Biochemist: The target is a DUF3850 domain-containing protein from unclassified Caudoviricetes.

Target sequence: MLTLNIKEKYLLPILDGDKTFEIREKRDRNFHVGQYICLKHTASEVVNHKNVIINTMLIIKIKYITNYAQKPDYVVFSFDKVGDVMTELEEIKHD

Starting nanobody, numbered sequentially along the chain: QVQLVESGGGLVQAGGSLRLSCAASGFTLRLYSTYWYRQAPGKEREWVAAIEPIGGSTRYADSVKGRFTISRDNAKNTVYLQMNSLKPEDTAVYYCNVKLYRFGKPPEDYWGQGTQVTVSA

Structural biologist: All structures and outcomes here are model predictions, so experiments might show something different.

Biochemist: What happens with F27Y and T28K in CDR1, plus F103K and K105Y in CDR3?

Structural biologist: The design ranks far lower, with no reliable bound structure. Originally, the binder's Thr28 hydrogen-bonds to target Glu45 through both backbone and side chain, and its Lys105 forms a salt bridge with target Glu91. Both phenylalanines only graze the target. Losing the polar pairings could be costly, but no single mutation can be blamed.

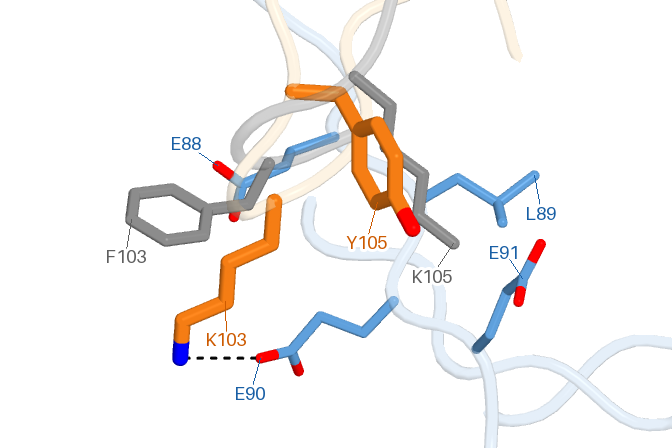
F103K and K105Y beside target Glu88, Leu89, Glu90 and Glu91, with old side chains gray, new ones orange and target residues blue. Here and below, any dashes link polar atoms that lie close in one sampled model; the text goes by what most predictions agree on, which may be fewer bonds.

Biochemist: How about G26L in CDR1 with Y101F in CDR3?

Structural biologist: It ranks lower than the start. Where glycine hardly reaches the target, Leu26 gains a backbone hydrogen bond to target Asn48 and rests against His49. Phe101 keeps the backbone bond to target Leu89 and adds one to Thr87. Binder Leu31 loses target Ala43, and Tyr110 loses its bond to Asn48, but these shifts don't clearly explain the drop.

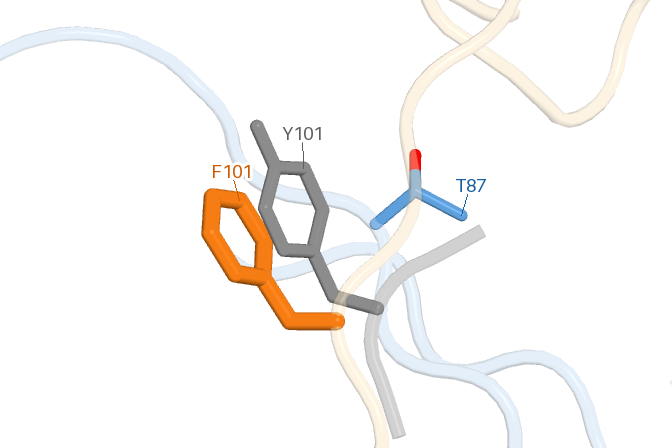
Y101F near target Thr87.

Biochemist: And L31I in CDR1 with G55A in CDR2?

Structural biologist: The modelled interface deteriorates sharply, leaving the placement uncertain. Binder Leu31 normally nestles against target Ala43, Glu45 and Ile54, while Gly55 skims Leu12, Leu15 and Asp16. Isoleucine branches closer to the backbone and may fit Leu31's site poorly, though this pair can't separate the two effects.

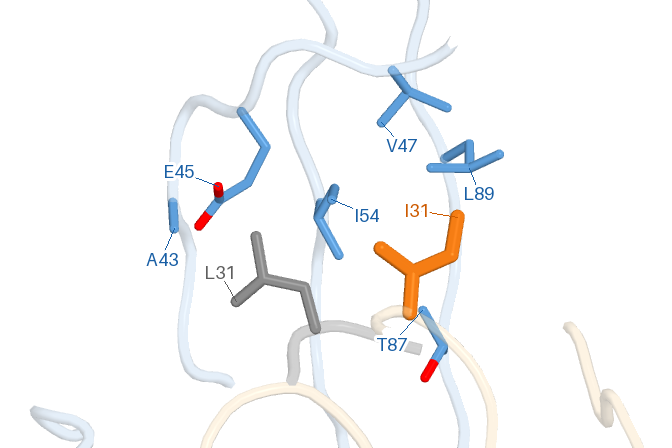
L31I among target Ala43, Glu45, Val47, Ile54, Thr87 and Leu89.

Biochemist: What about G26F, E52L, I54L and Y101L, spread over all three loops?

Structural biologist: They are predicted to improve binding, making this the best design so far. In CDR2, Glu52 sits near target Asp84, like charge against like; Leu52 contacts that aspartate without the repulsion. Leu54 retains target Leu15 and Thr56 but gives up Glu8 and Leu12. Phe26 bonds backbone to backbone with target Asn48 and leans on His49. Leu101 keeps the bond to target Leu89 and adds contact with Glu88. Binder Phe103 also gains a backbone bond to Leu89, while Arg102 loses its salt bridge to Glu91. Charge relief plausibly helps, but the credit belongs to the group.

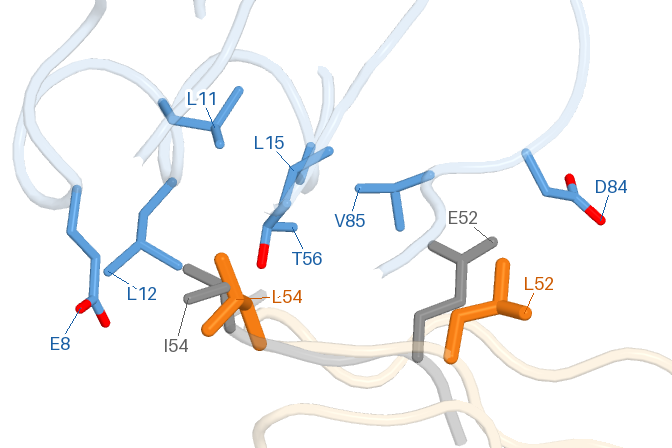
I54L and E52L with target Glu8, Leu11, Leu12, Leu15, Thr56, Asp84 and Val85.

Biochemist: With those carried forward, what does T28L do in CDR1?

Structural biologist: It ranks far worse, and the nanobody has no dependable position on the target. Leucine lacks the hydroxyl that Thr28 offers target Glu45, and its bulk may disturb the backbone bond too. That suggests this site needs a small hydrogen-bonding side chain.

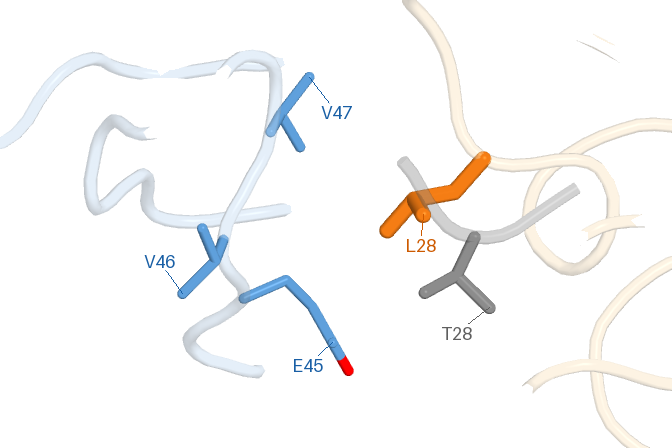
T28L beside target Glu45, Val46 and Val47.

Biochemist: And F27H, next door?

Structural biologist: The ranking is essentially unchanged, so Phe27 stays. Phenylalanine lies against target Val47, whereas histidine only brushes Val47 and Glu45. Binder Val2 and Phe26 lose their bonds to target Asn48, while Leu31, Tyr32 and Pro53 pick up contacts. Those shifts may offset each other.

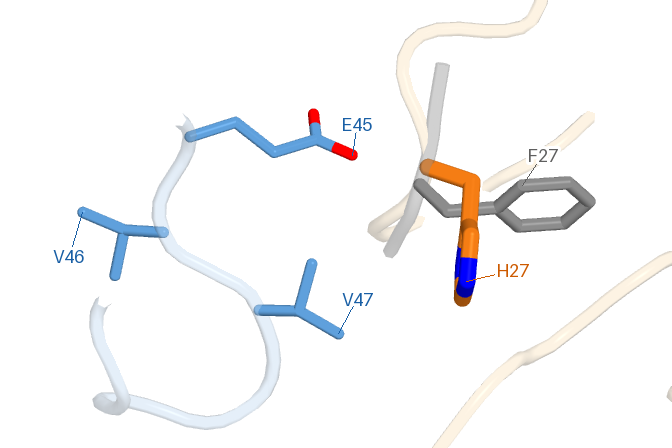
F27H beside target Glu45, Val46 and Val47.

Biochemist: What comes of R30K and L31E in CDR1, L54H in CDR2 and Y110S in CDR3?

Structural biologist: Together they are predicted to impair binding severely, and no trustworthy complex emerges. Binder Arg30 ordinarily pairs with target Glu8, and Tyr110 is marginal to the interface. Glu31 would put a negative charge where leucine touches target Glu45, and His54 would bring a polar ring to Leu15. Either could hurt, but neither is isolated.

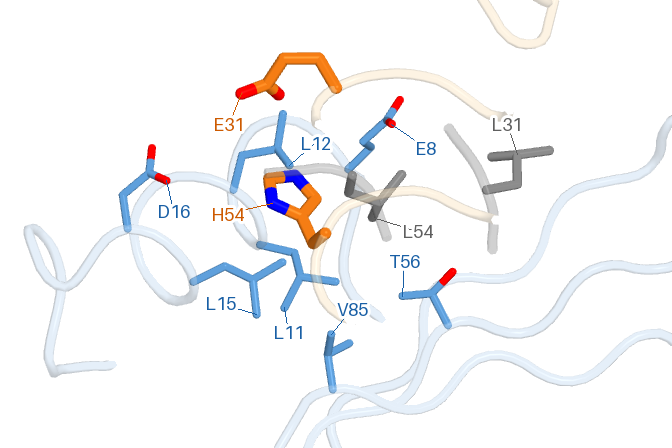
L54H and L31E, shown with target Glu8, Leu11, Leu12, Leu15, Asp16, Thr56 and Val85.

Biochemist: What does L54P do alone?

Structural biologist: The design ranks much lower, with no well-defined binding mode. Binder Leu54 reaches Leu15 on a target helix and Thr56 on a strand. Proline is shorter and restricts the backbone, so it probably fails to fill that space or bends CDR2 away.

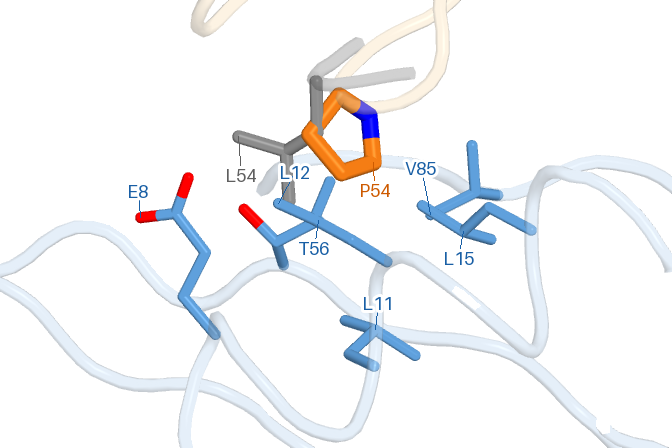
L54P laid onto the earlier design's pose, with target Glu8, Leu11, Leu12, Leu15 and Thr56.

Biochemist: And F26V in CDR1?

Structural biologist: The modelled interface deteriorates greatly. Valine only skims target Glu45 and Val46, losing Phe26's bond to Asn48 and contact with His49. Binder Val2 also lets go of Asn48. A short, branched side chain seems unable to hold this target loop. Reach may not be everything, since Leu26 makes phenylalanine's contacts in an earlier design that ranks below the start.

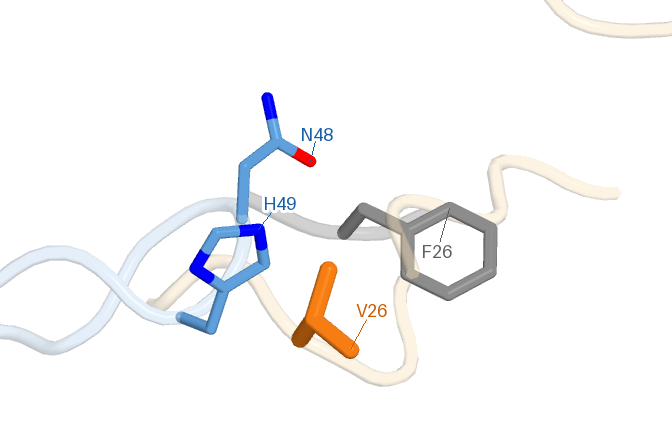
F26V near target Asn48 and His49.

Biochemist: What if T28L comes with L54I, plus L100V and F103L in CDR3?

Structural biologist: That ranks far worse, and the binder's placement is unresolved. T28L does as much alone, so the others can't be judged. Ile54 restores the starting residue, while the CDR3 mutations shrink side chains touching target Leu89, from position 100, and Glu88 and Glu90, from position 103.

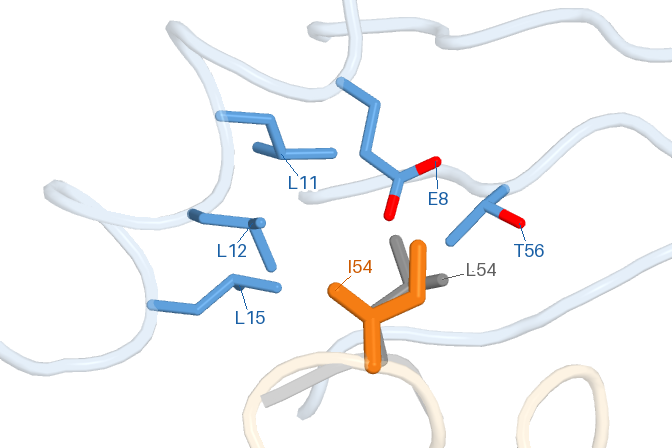
L54I laid onto the earlier design's pose, with target Glu8, Leu11, Leu12, Leu15 and Thr56.

Biochemist: How does G55A fare by itself?

Structural biologist: The modelled interface improves, and this becomes the best design so far. Glycine scarcely meets the target helix, but alanine's methyl group settles against Leu15, probably filling a small hydrophobic gap. That casts suspicion on L31I in the earlier pair, although the surrounding sequence differs.

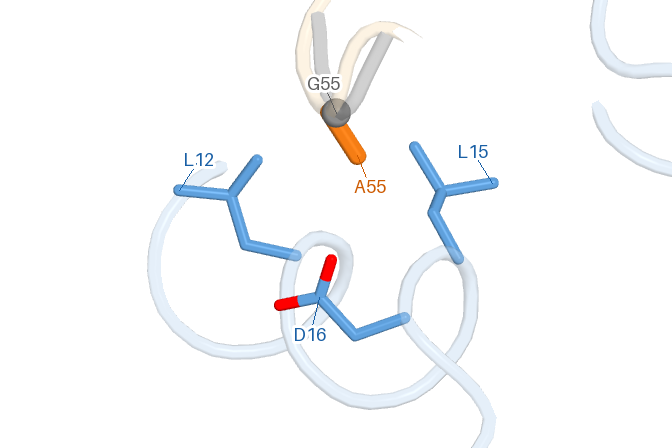
G55A beside target Leu12, Leu15 and Asp16.

Biochemist: Keeping Ala55 as the baseline, what about F27Y with A55V?

Structural biologist: The pair is predicted to impair binding heavily, with no credible docked arrangement. Valine may crowd target Leu15 where alanine fits, or tyrosine's hydroxyl may sit badly where Phe27 meets target Val47. F27Y also appears in another design that ranks far lower, so valine can't be singled out.

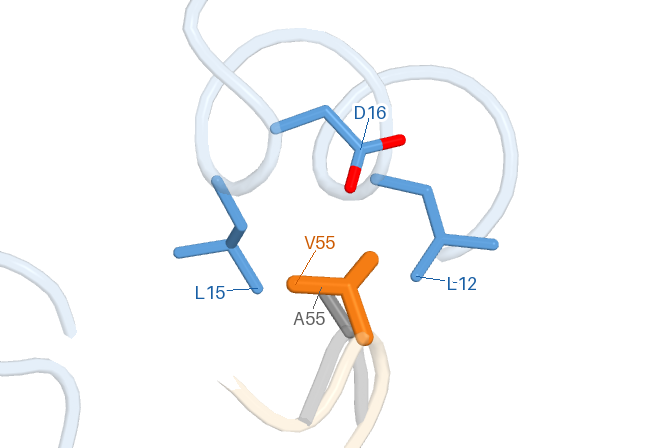
A55V laid onto the earlier design's pose, with target Leu12, Leu15 and Asp16.

Biochemist: And L52F in CDR2?

Structural biologist: It ranks worse. In the best design so far, binder Leu52 touches both target Asp84 and Val85, whereas phenylalanine keeps only Asp84. The flat, rigid ring apparently suits this loop less well than leucine does.

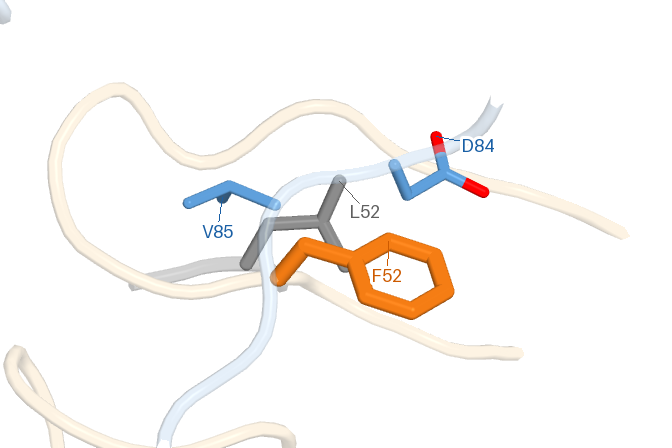
L52F beside target Asp84 and Val85.

Biochemist: What do K99Q and L100F do in CDR3?

Structural biologist: This design ranks higher and takes over as the best so far. Leu100 touches target Leu89, while Phe100 spans Leu89 and Val47, joining hydrophobic residues on separate strands. Binder Phe27 gives up Val47, and Tyr32 shifts its packing from target Ile54 to Glu45. Neither lysine nor glutamine at 99 makes a lasting contact, so the ring is the likelier cause, though an indirect effect of Gln99 remains possible.

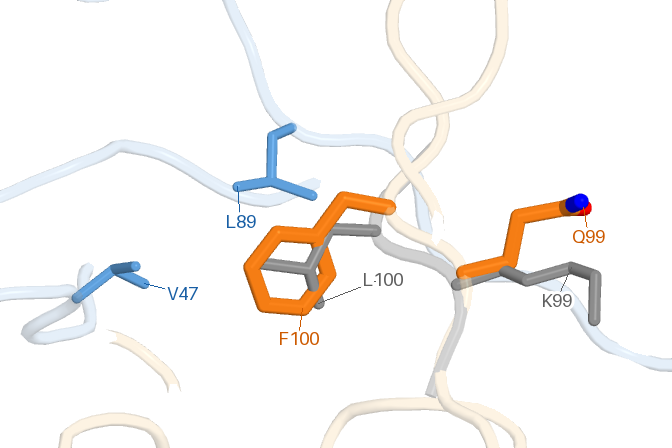
L100F and K99Q with target Val47 and Leu89.

Biochemist: From there, what about R59K in CDR2 with F100L?

Structural biologist: The modelled interface deteriorates. Lys59 preserves arginine's salt bridge to target Asp84, but Leu100 loses Val47 and holds only Leu89. Binder Phe27 regains Val47, while Arg102 loses Leu89. This fits a preference for the ring at 100, though lysine may also contribute.

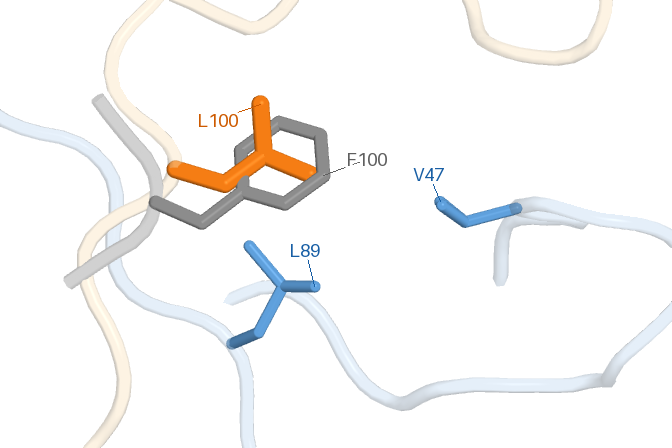
F100L near target Val47 and Leu89.

Biochemist: And F26K, F27H and L31I in CDR1, with L101I in CDR3?

Structural biologist: The design ranks far lower, with no convincing complex. Lys26 removes the ring beside target His49, while F27H alone is about neutral in an earlier design. Binder Leu31 and Leu101 make backbone bonds to target Thr87 and Leu89 respectively, which isoleucine's branching might disturb. The individual effects remain unknown.

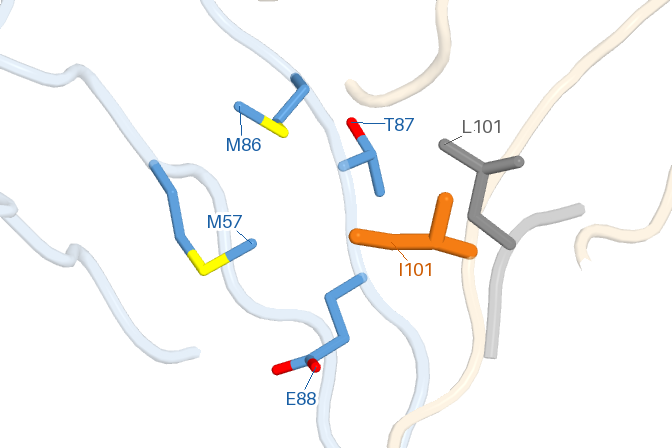
L101I with target Met57, Met86, Thr87 and Glu88.

Biochemist: Which design is best overall?

Structural biologist: The one carrying G26F, E52L, I54L, G55A, K99Q, L100F and Y101L. It ranks far better than the start, and its predicted interface is confident.

Final sequence: QVQLVESGGGLVQAGGSLRLSCAASFFTLRLYSTYWYRQAPGKEREWVAAILPLAGSTRYADSVKGRFTISRDNAKNTVYLQMNSLKPEDTAVYYCNVQFLRFGKPPEDYWGQGTQVTVSA

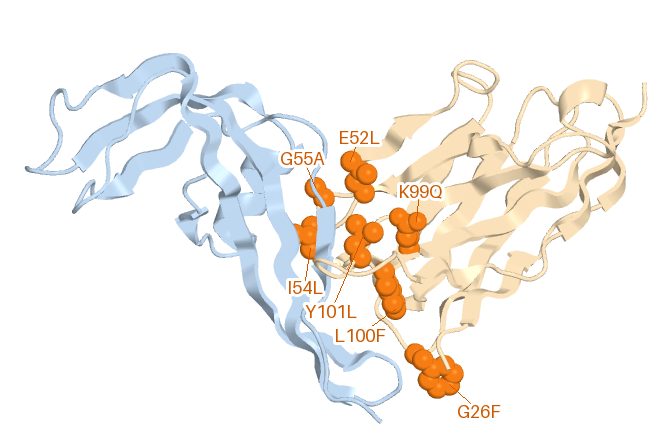
The whole final complex, with the target pale blue, the binder pale orange and side chains that differ from the start as orange spheres.

Biochemist: So what does this target want from a binder?

Structural biologist: The predictions favor hydrophobic contacts held in place by specific polar pairings. In CDR1, that means phenylalanine at 26 against target His49, threonine at 28 and tyrosine at 32 hydrogen-bonding to Glu45, and leucine at 31 against Glu45 and Ile54. In CDR2, they favor leucine at 52 by target Asp84 and Val85, leucine at 54 by Leu15 and Thr56, and a small alanine at 55 against Leu15. In CDR3, they favor an aromatic ring at 100 spanning target Val47 and Leu89, with Leu101 bonding to Leu89's backbone. Binder Arg30, Arg59 and Lys105 complement target Glu8, Asp84 and Glu91, though none is varied alone.

The clearest things to avoid are leucine at 28, valine at 26, proline at 54 and phenylalanine at 52. An acid at 52, tyrosine at 27, isoleucine at 31 and valine at 55 also look unfavorable, but that evidence comes only from combined mutations.